# Side-chain replacements in a minibinder against a bacterial plasmid stabilization protein

Target, a bacterial plasmid stabilization protein: MYEILLERQAEKDLKRLPPVIFARIISHLKGLAENPKPVGCRKIVGAEYDWRIRVGDYRIIYELDDKLHTVKVWRIKHRREAYR

Starting minibinder, 66 residues: RKRISLRELEREFNRILRAARARMKRAGLAGQEGMLQRLLRTSANVDDFIRRFDRVMNRAERRGLQ

This is the structural model for those sequences.
Amino acid sequence: MYEILLERQAEKDLKRLPPVIFARIISHLKGLAENPKPVGCRKIVGAEYDWRIRVGDYRIIYELDDKLHTVKVWRIKHRREAYR
Amino acid sequence: RKRISLRELEREFNRILRAARARMKRAGLAGQEGMLQRLLRTSANVDDFIRRFDRVMNRAERRGLQ
Repeated sequence: MYEILLERQAEKDLKRLPPVIFARIISHLKGLAENPKPVGCRKIVGAEYDWRIRVGDYRIIYELDDKLHTVKVWRIKHRREAYR
Repeated sequence: RKRISLRELEREFNRILRAARARMKRAGLAGQEGMLQRLLRTSANVDDFIRRFDRVMNRAERRGLQ
């Protein structure tokens, strides 16, 4: 069981989301507590601990710490913002 | 400051939905779940949803008084 930690910027990102997307992202974040590497997750090249998952048009960017059993959520970005 | 708990954020959202549904029930609109879902689907964010829901309910409540 992993602890899910929302950084301040990730909270701000969530609050800007359409409510339906917000609810869907919350559901995926809860799932990371049970499985921090779900199907379709991707390790970010050049970042030792950073991971990304896709939820519709959005990306959840998180740091995984297997020693502390924590998932630190950095950003939730629209796919167009994530390429910028 | 401390990190925001996912549980607290989820609880706040659920509280907003419960309050919205309670207001609809008091206004005789308990059967209008489709309207609520449309607002949730079409609002830009939660704050926009709150503003739009308030507008819709104020209009409906004024009609019931007139």

The target site combines a strand (Ile4, Leu5, Leu6) with a nonpolar helical surface (Pro19, Phe22, Ile26, Leu29), bordered by charged residues such as Glu7, Glu11, Arg16 and Lys30. The binder starts with its N-terminal loop beside the strand, its first helix against the helical surface, and residues 40 to 46 near target Pro19. All structures and binding effects here come from computation, not laboratory measurement.

## L6D/N45K

Does L6D/N45K leave binding unchanged?

Prediction: No, binding falls far below that of the starting design.

Binder Leu6, in helix 1, nestles among target Ile4, Leu6, Ile26, Leu29 and Lys30, while binder Asn45, in a loop, touches target Arg16. The variant cannot be placed reliably. Burying aspartate's charge is probably costly, and lysine may repel the arginine.

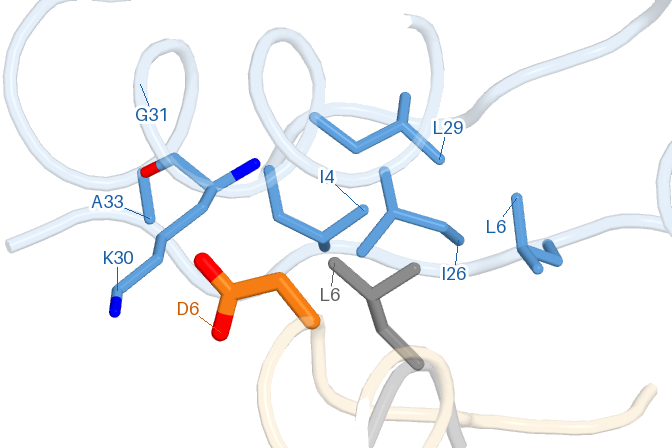
L6D near target Ile4, Leu6, Ile26, Leu29 and Lys30, with the old side chain gray, the new one orange and target residues blue. In every panel, a dashed line is a polar contact in that particular model; the description keeps to bonds found in a majority of the models.

## L6V/E10I

If we swap in L6V/E10I, does the binder hold on any differently?

Prediction: Yes, its hold weakens.

Valine shortens binder residue 6, and isoleucine removes the charge that lets binder Glu10, also in helix 1, form a salt bridge with target Lys30. No dependable bound structure emerges, and this pair alone cannot show which replacement matters.

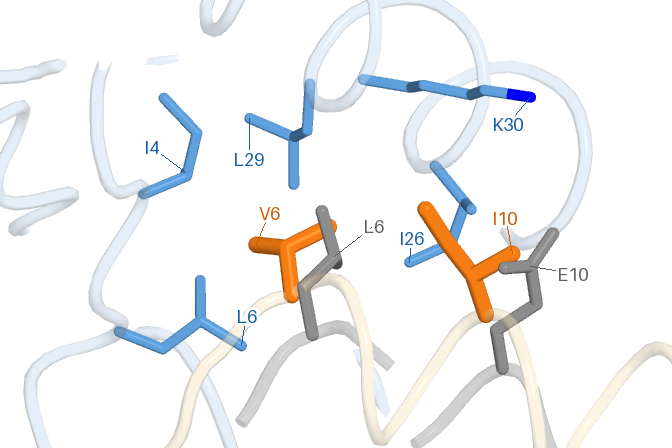
L6V/E10I with target Ile4, Leu6, Ile26, Leu29 and Lys30.

## A44W

Claim: A44W and the starting design bind about equally. True or false?

Prediction: False; the variant binds worse.

Binder Ala44, in a loop, only grazes target Arg16, Leu17 and Pro18, and tryptophan does the same. The large ring apparently adds bulk without finding a surface to cover.

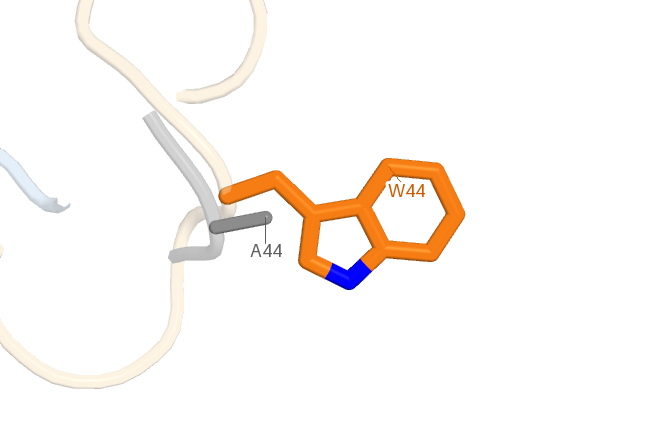
A44W, with no target residue close enough to draw.

## E10Q/S43K

Does E10Q/S43K leave binding unchanged?

Prediction: No, binding drops sharply.

Binder Glu10 lies against target Ile26 and Lys30, and binder loop residue Ser43 against target Pro19. The variant's position is uncertain. Neutral glutamine cannot keep the salt bridge, and lysine may fit poorly where a small serine sits; either could contribute.

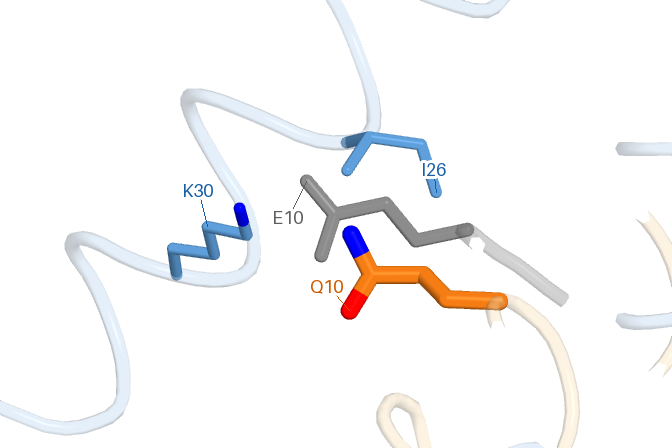
E10Q with target Ile26 and Lys30.

## I4V/E10M

With I4V/E10M, does the binder hold the target any differently?

Prediction: Yes, it holds less well.

Binder Val4, in the N-terminal loop, keeps isoleucine's contact with target Glu11 and adds packing and a backbone hydrogen bond with target Leu6. Further backbone bonds form nearby. However, binder Met10 touches target Ile26 and Lys30 without a salt bridge, and binder Phe13 and Val46 leave target Pro19. The losses seem to outweigh the gains.

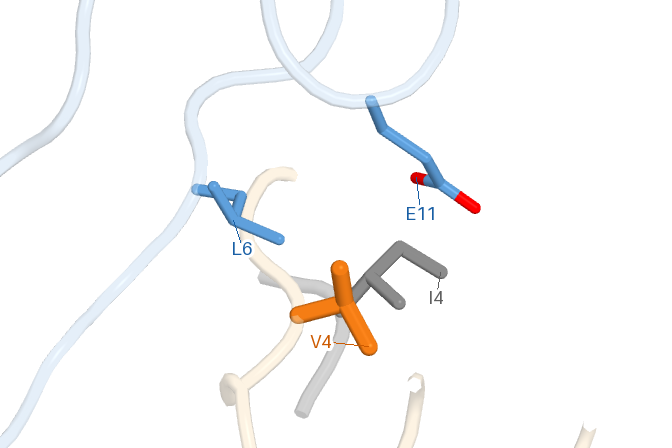
I4V with target Leu6 and Glu11.

## A44E/N45I

Claim: A44E/N45I binds about as well as the starting design. True or false?

Prediction: False; it binds far worse.

Binder Ala44 skims the target and binder Asn45 rests on target Arg16, but the variant yields no trustworthy arrangement to compare. An added charge beside a branched hydrophobic residue may disturb this loop.

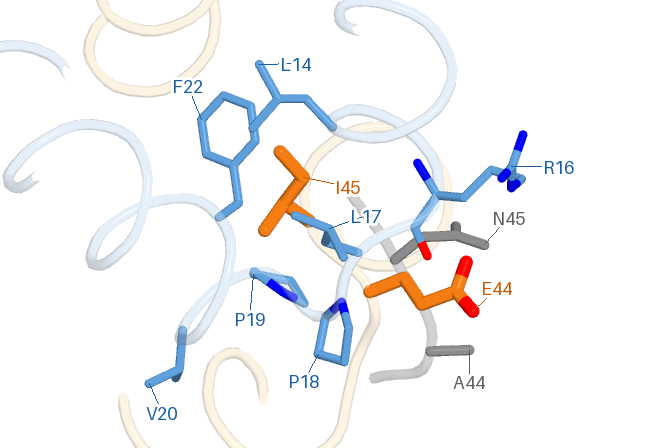
A44E/N45I laid onto the earlier design's pose, near target Arg16, Leu17, Pro18 and Pro19.

## N45T/V46I

Does N45T/V46I leave binding unchanged?

Prediction: No, binding goes up.

Binder Thr45 preserves the contact with target Arg16. In helix 3, binder Ile46 keeps valine's contact with target Pro19 and also reaches target Phe22, plausibly because its extra carbon covers more nonpolar surface. The gain belongs to the pair, and both replacements carry forward.

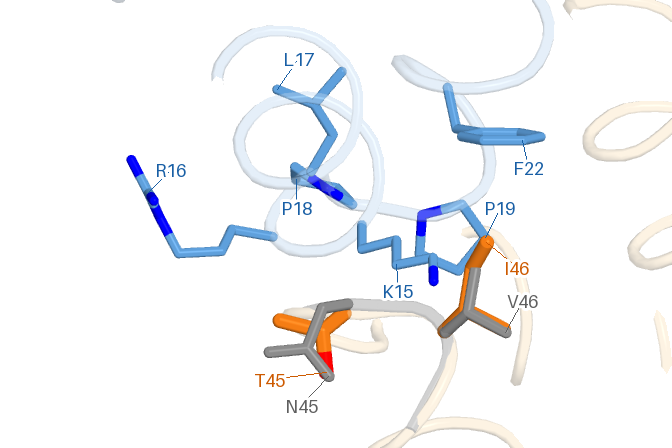
N45T/V46I near target Arg16, Pro19 and Phe22.

## G31D

If we add G31D, does the binder hold on any differently?

Prediction: Yes, it holds on better.

Neither glycine nor aspartate at this binder loop position makes lasting contact with the target. Elsewhere, binder Lys2 and Ile4 gain backbone hydrogen bonds to target Arg8 and Leu6, respectively, while some packing on target Leu6 and Pro19 disappears. The benefit is presumably indirect. G31D joins the best design so far.

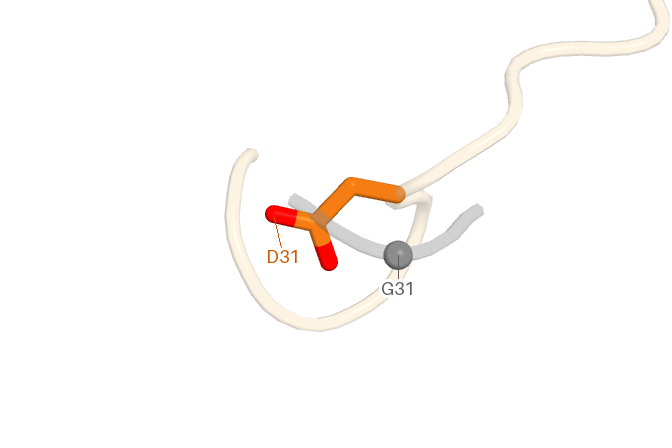
G31D, with no target residue within drawing range.

## R3A/F13M

Claim: R3A/F13M and the best design so far bind about equally. True or false?

Prediction: False; the variant binds worse.

Binder loop residue Arg3 lies against target Leu5 and forms a salt bridge with target Glu7; alanine hardly reaches either. Binder Arg1 also loses its salt bridge to target Glu11. In helix 1, binder Met13 retains phenylalanine's contact with target Phe22. A loosened N-terminus is a plausible cause, though losing the ring may also matter.

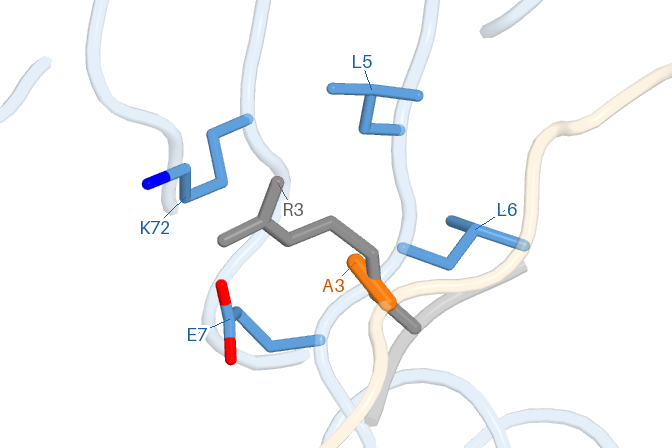
R3A with target Leu5, Leu6, Glu7 and Lys72.

## F13I/I46R

Does F13I/I46R leave binding unchanged?

Prediction: No, binding falls steeply.

Binder residue 13 still meets target Phe22, but binder Arg46 gives up isoleucine's contacts with target Pro19 and Phe22 and finds no stable substitute. The salt bridge from binder Glu12 to target Lys15 also goes. A charged side chain probably suits this nonpolar patch poorly, although its effect is not isolated.

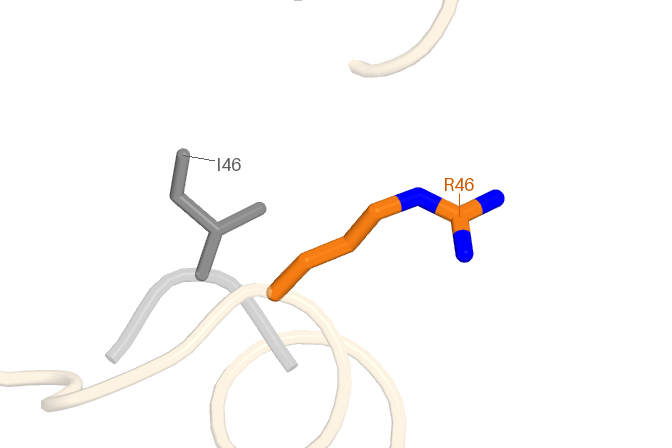
I46R, with the old binder laid onto the new pose and no target residue close enough to draw.

## S43Y

If we swap in S43Y, does the binder's hold change?

Prediction: Yes, it weakens.

Binder Ser43 sits against target Pro19, which tyrosine only brushes. Binder Ile46 gains backbone hydrogen bonds to target Lys15 and Leu17, but binder Leu9 leaves target Phe22. The bulky ring may shift the loop at the expense of packing.

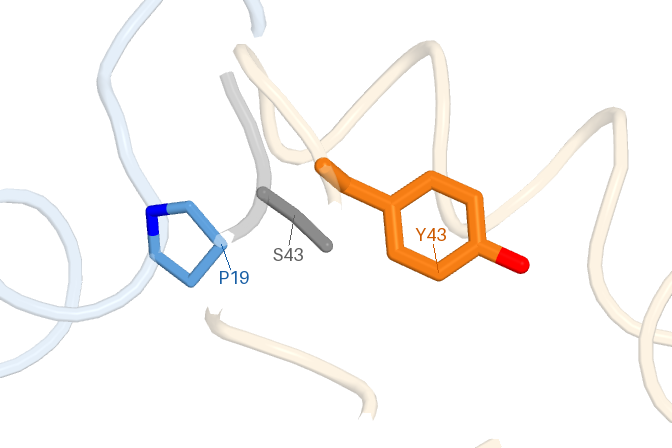
S43Y with target Pro19.

## S43P

Claim: S43P and the best design so far bind about equally. True or false?

Prediction: False; the variant binds much worse.

Proline trades serine's packing against target Pro19 for glancing contact with target Pro18 and Pro19, although binder Leu9 gains target Leu14. Proline restricts the backbone and lacks serine's hydrogen-bond donors, so it may distort the loop.

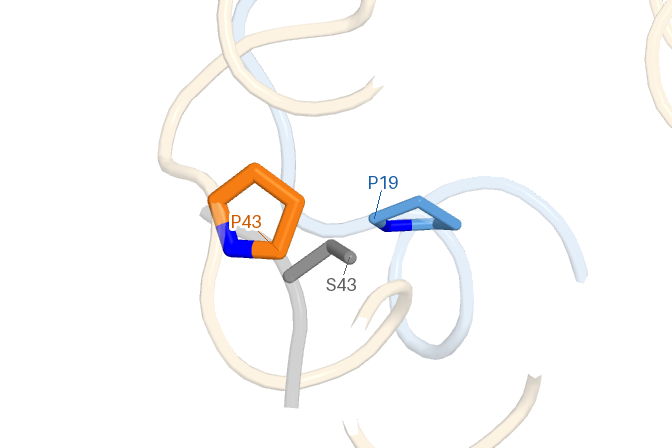
S43P with target Pro19.

## I46V

Does returning to valine with I46V leave binding unchanged?

Prediction: No, binding goes down a long way.

Binder Val46 still touches target Pro19 and Phe22 and adds a backbone hydrogen bond to target Leu17, while binder Glu12 loses its salt bridge to target Lys15. These contacts do not readily explain so large a drop, but the reversal isolates isoleucine as important in this design.

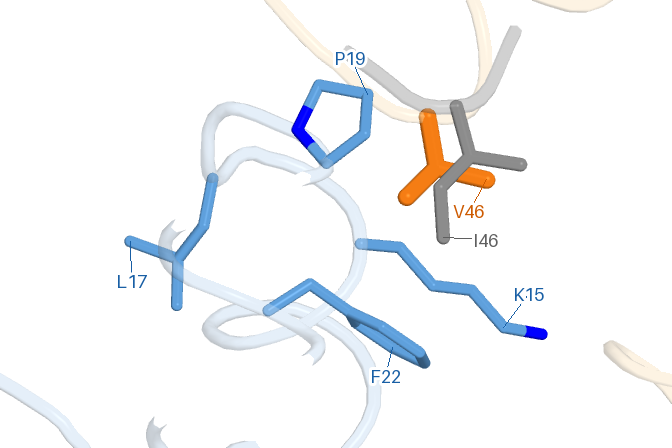
I46V with target Lys15, Leu17, Pro19 and Phe22.

## L6V

With L6V alone, does the binder hold on any differently?

Prediction: Yes, it holds on better.

Binder Val6 keeps leucine's backbone hydrogen bond to target Ile4 and its packing with target Ile4, Ile26 and Leu29, while exchanging target Lys30 for target Leu6. Binder Leu9 gains target Leu14, though some polar contacts elsewhere disappear. The shorter side chain may seat the helix more snugly.

L6V carries forward. This casts suspicion on E10I in the earlier L6V/E10I pair, although the surrounding sequence differs.

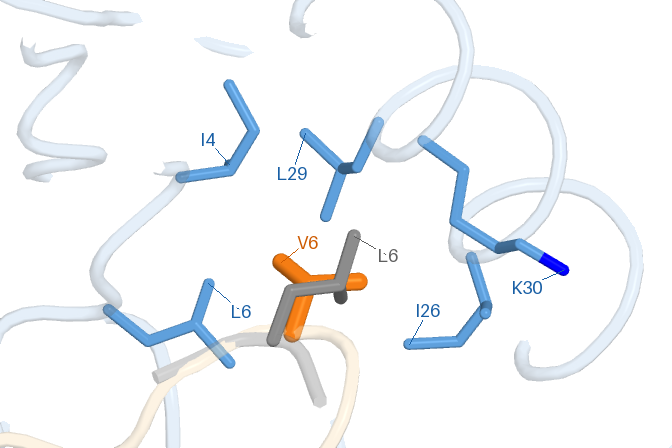
L6V with target Ile4, Leu6, Ile26, Leu29 and Lys30.

## E10D

Claim: E10D and the best design so far bind about equally. True or false?

Prediction: True, about equally.

Like glutamate, binder Asp10 touches target Ile26 and forms a salt bridge with target Lys30. Every variant lacking this charge fares worse, suggesting that charge matters more than length, though each carries a second replacement. The binder keeps Glu10.

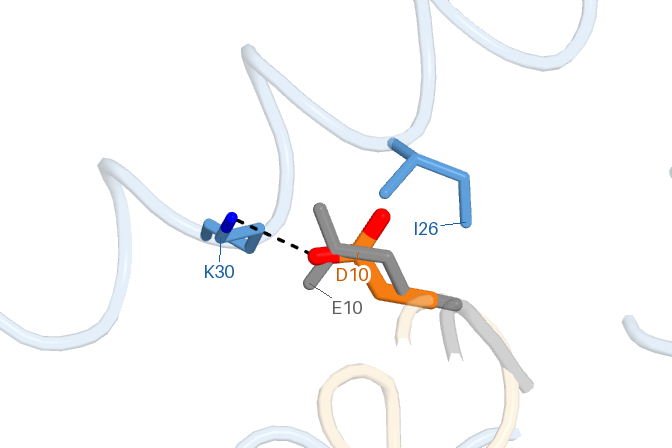
E10D with target Ile26 and Lys30.

## E8T/K25A

Does E8T/K25A leave binding unchanged?

Prediction: Yes, essentially unchanged.

Neither position in binder helix 1 engages the target consistently, before or after, which probably explains the tolerance. Binder Leu9 loses contact with target Leu6 and Leu14 at no evident cost. Neither replacement is kept.

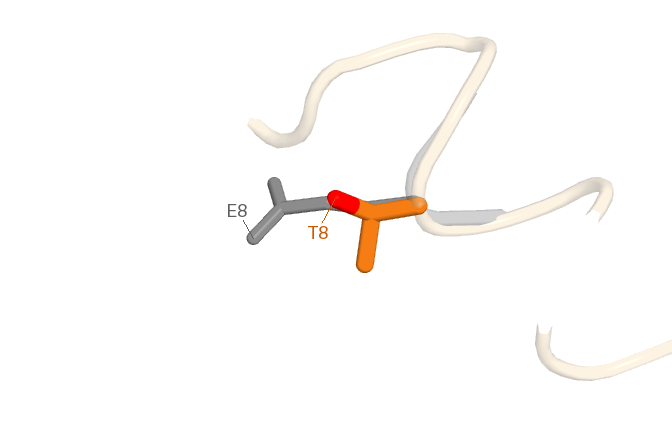
E8T, with no target residue near enough to draw.

## S5I

If we swap in S5I, does the binder hold on any differently?

Prediction: Yes, its grip loosens.

Binder loop residue Ser5 lightly touches target Glu3, Ile4 and Leu5; isoleucine skims only the first two. Binder Val6 loses its backbone hydrogen bond to target Ile4, and binder Arg3 its packing against target Glu7. Isoleucine may pull the segment out of line with the target strand.

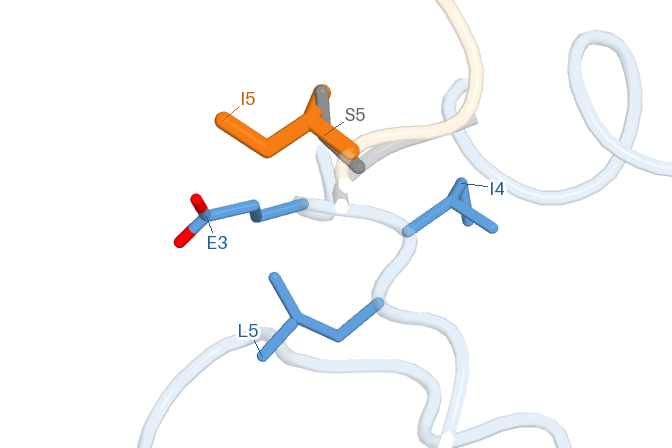
S5I with target Glu3, Ile4 and Leu5.

## I4V/F13Y

Claim: I4V/F13Y and the best design so far bind about equally. True or false?

Prediction: False; the variant binds worse.

Binder Val4 keeps target Glu11 but loses isoleucine's packing and backbone hydrogen bond with target Leu6. The bond from binder Val6 to target Ile4 also goes. Binder Tyr13 retains target Phe22 and adds target Ala23. Poorer strand pairing may be responsible, but I4V accompanies improved pairing in I4V/E10M, so valine alone cannot be blamed.

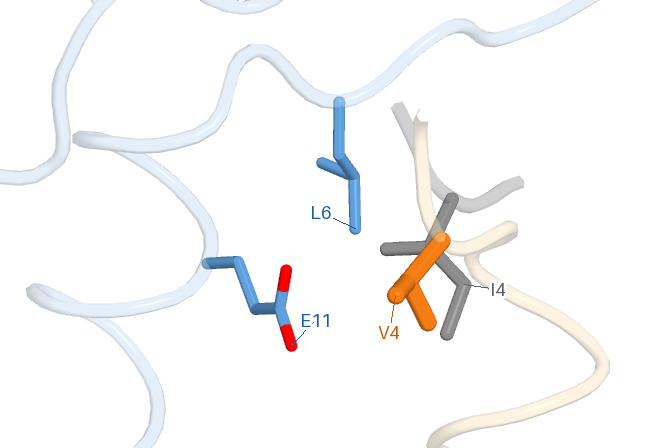
I4V with target Leu6 and Glu11.

## L6V/G31D/N45T/V46I

The best design overall carries these four replacements. It is predicted to bind far better than the starting design, and its interface is modelled with confidence.

Final sequence: RKRISVRELEREFNRILRAARARMKRAGLADQEGMLQRLLRTSATIDDFIRRFDRVMNRAERRGLQ

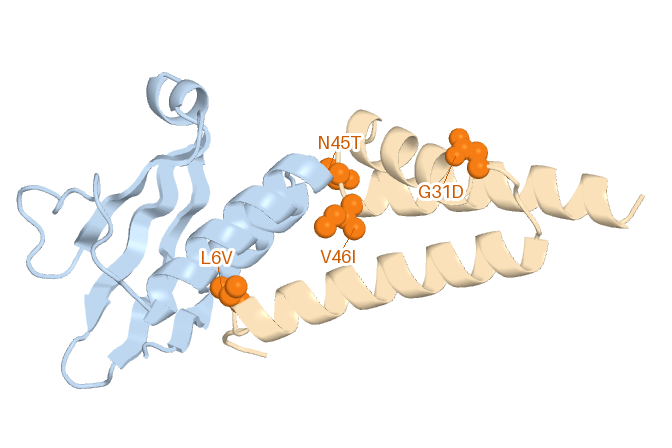
The whole final complex, with the target pale blue, the binder pale orange and side chains that differ from the start as orange spheres.

## What this target wants from a binder

The predictions favor closely fitted hydrophobic side chains: valine at binder position 6, against target Ile4, Leu6, Ile26 and Leu29, and isoleucine at binder position 46, against target Pro19 and Phe22. Binder Leu9, Phe13 and Leu40 complete this nonpolar face.

Around it, they favor an acidic residue at binder position 10 opposite target Lys30, and keeping binder Arg1 and Arg3 opposite target Glu11 and Glu7. Binder residues 4 and 6 pair with the target strand through their backbones. In the binder's loops, the preferred residues are serine at 5 and 43, alanine at 44 and, away from the interface, aspartate at 31. Binder Thr45 fits beside target Arg16, though its separate contribution is unknown.

The predictions argue against bulky replacements at binder positions 5, 43 and 44, proline at 43 and valine at 46. With less certainty, because the evidence comes from paired replacements, they also discourage removing the charge at binder positions 3 or 10, or introducing one at 6 or 46.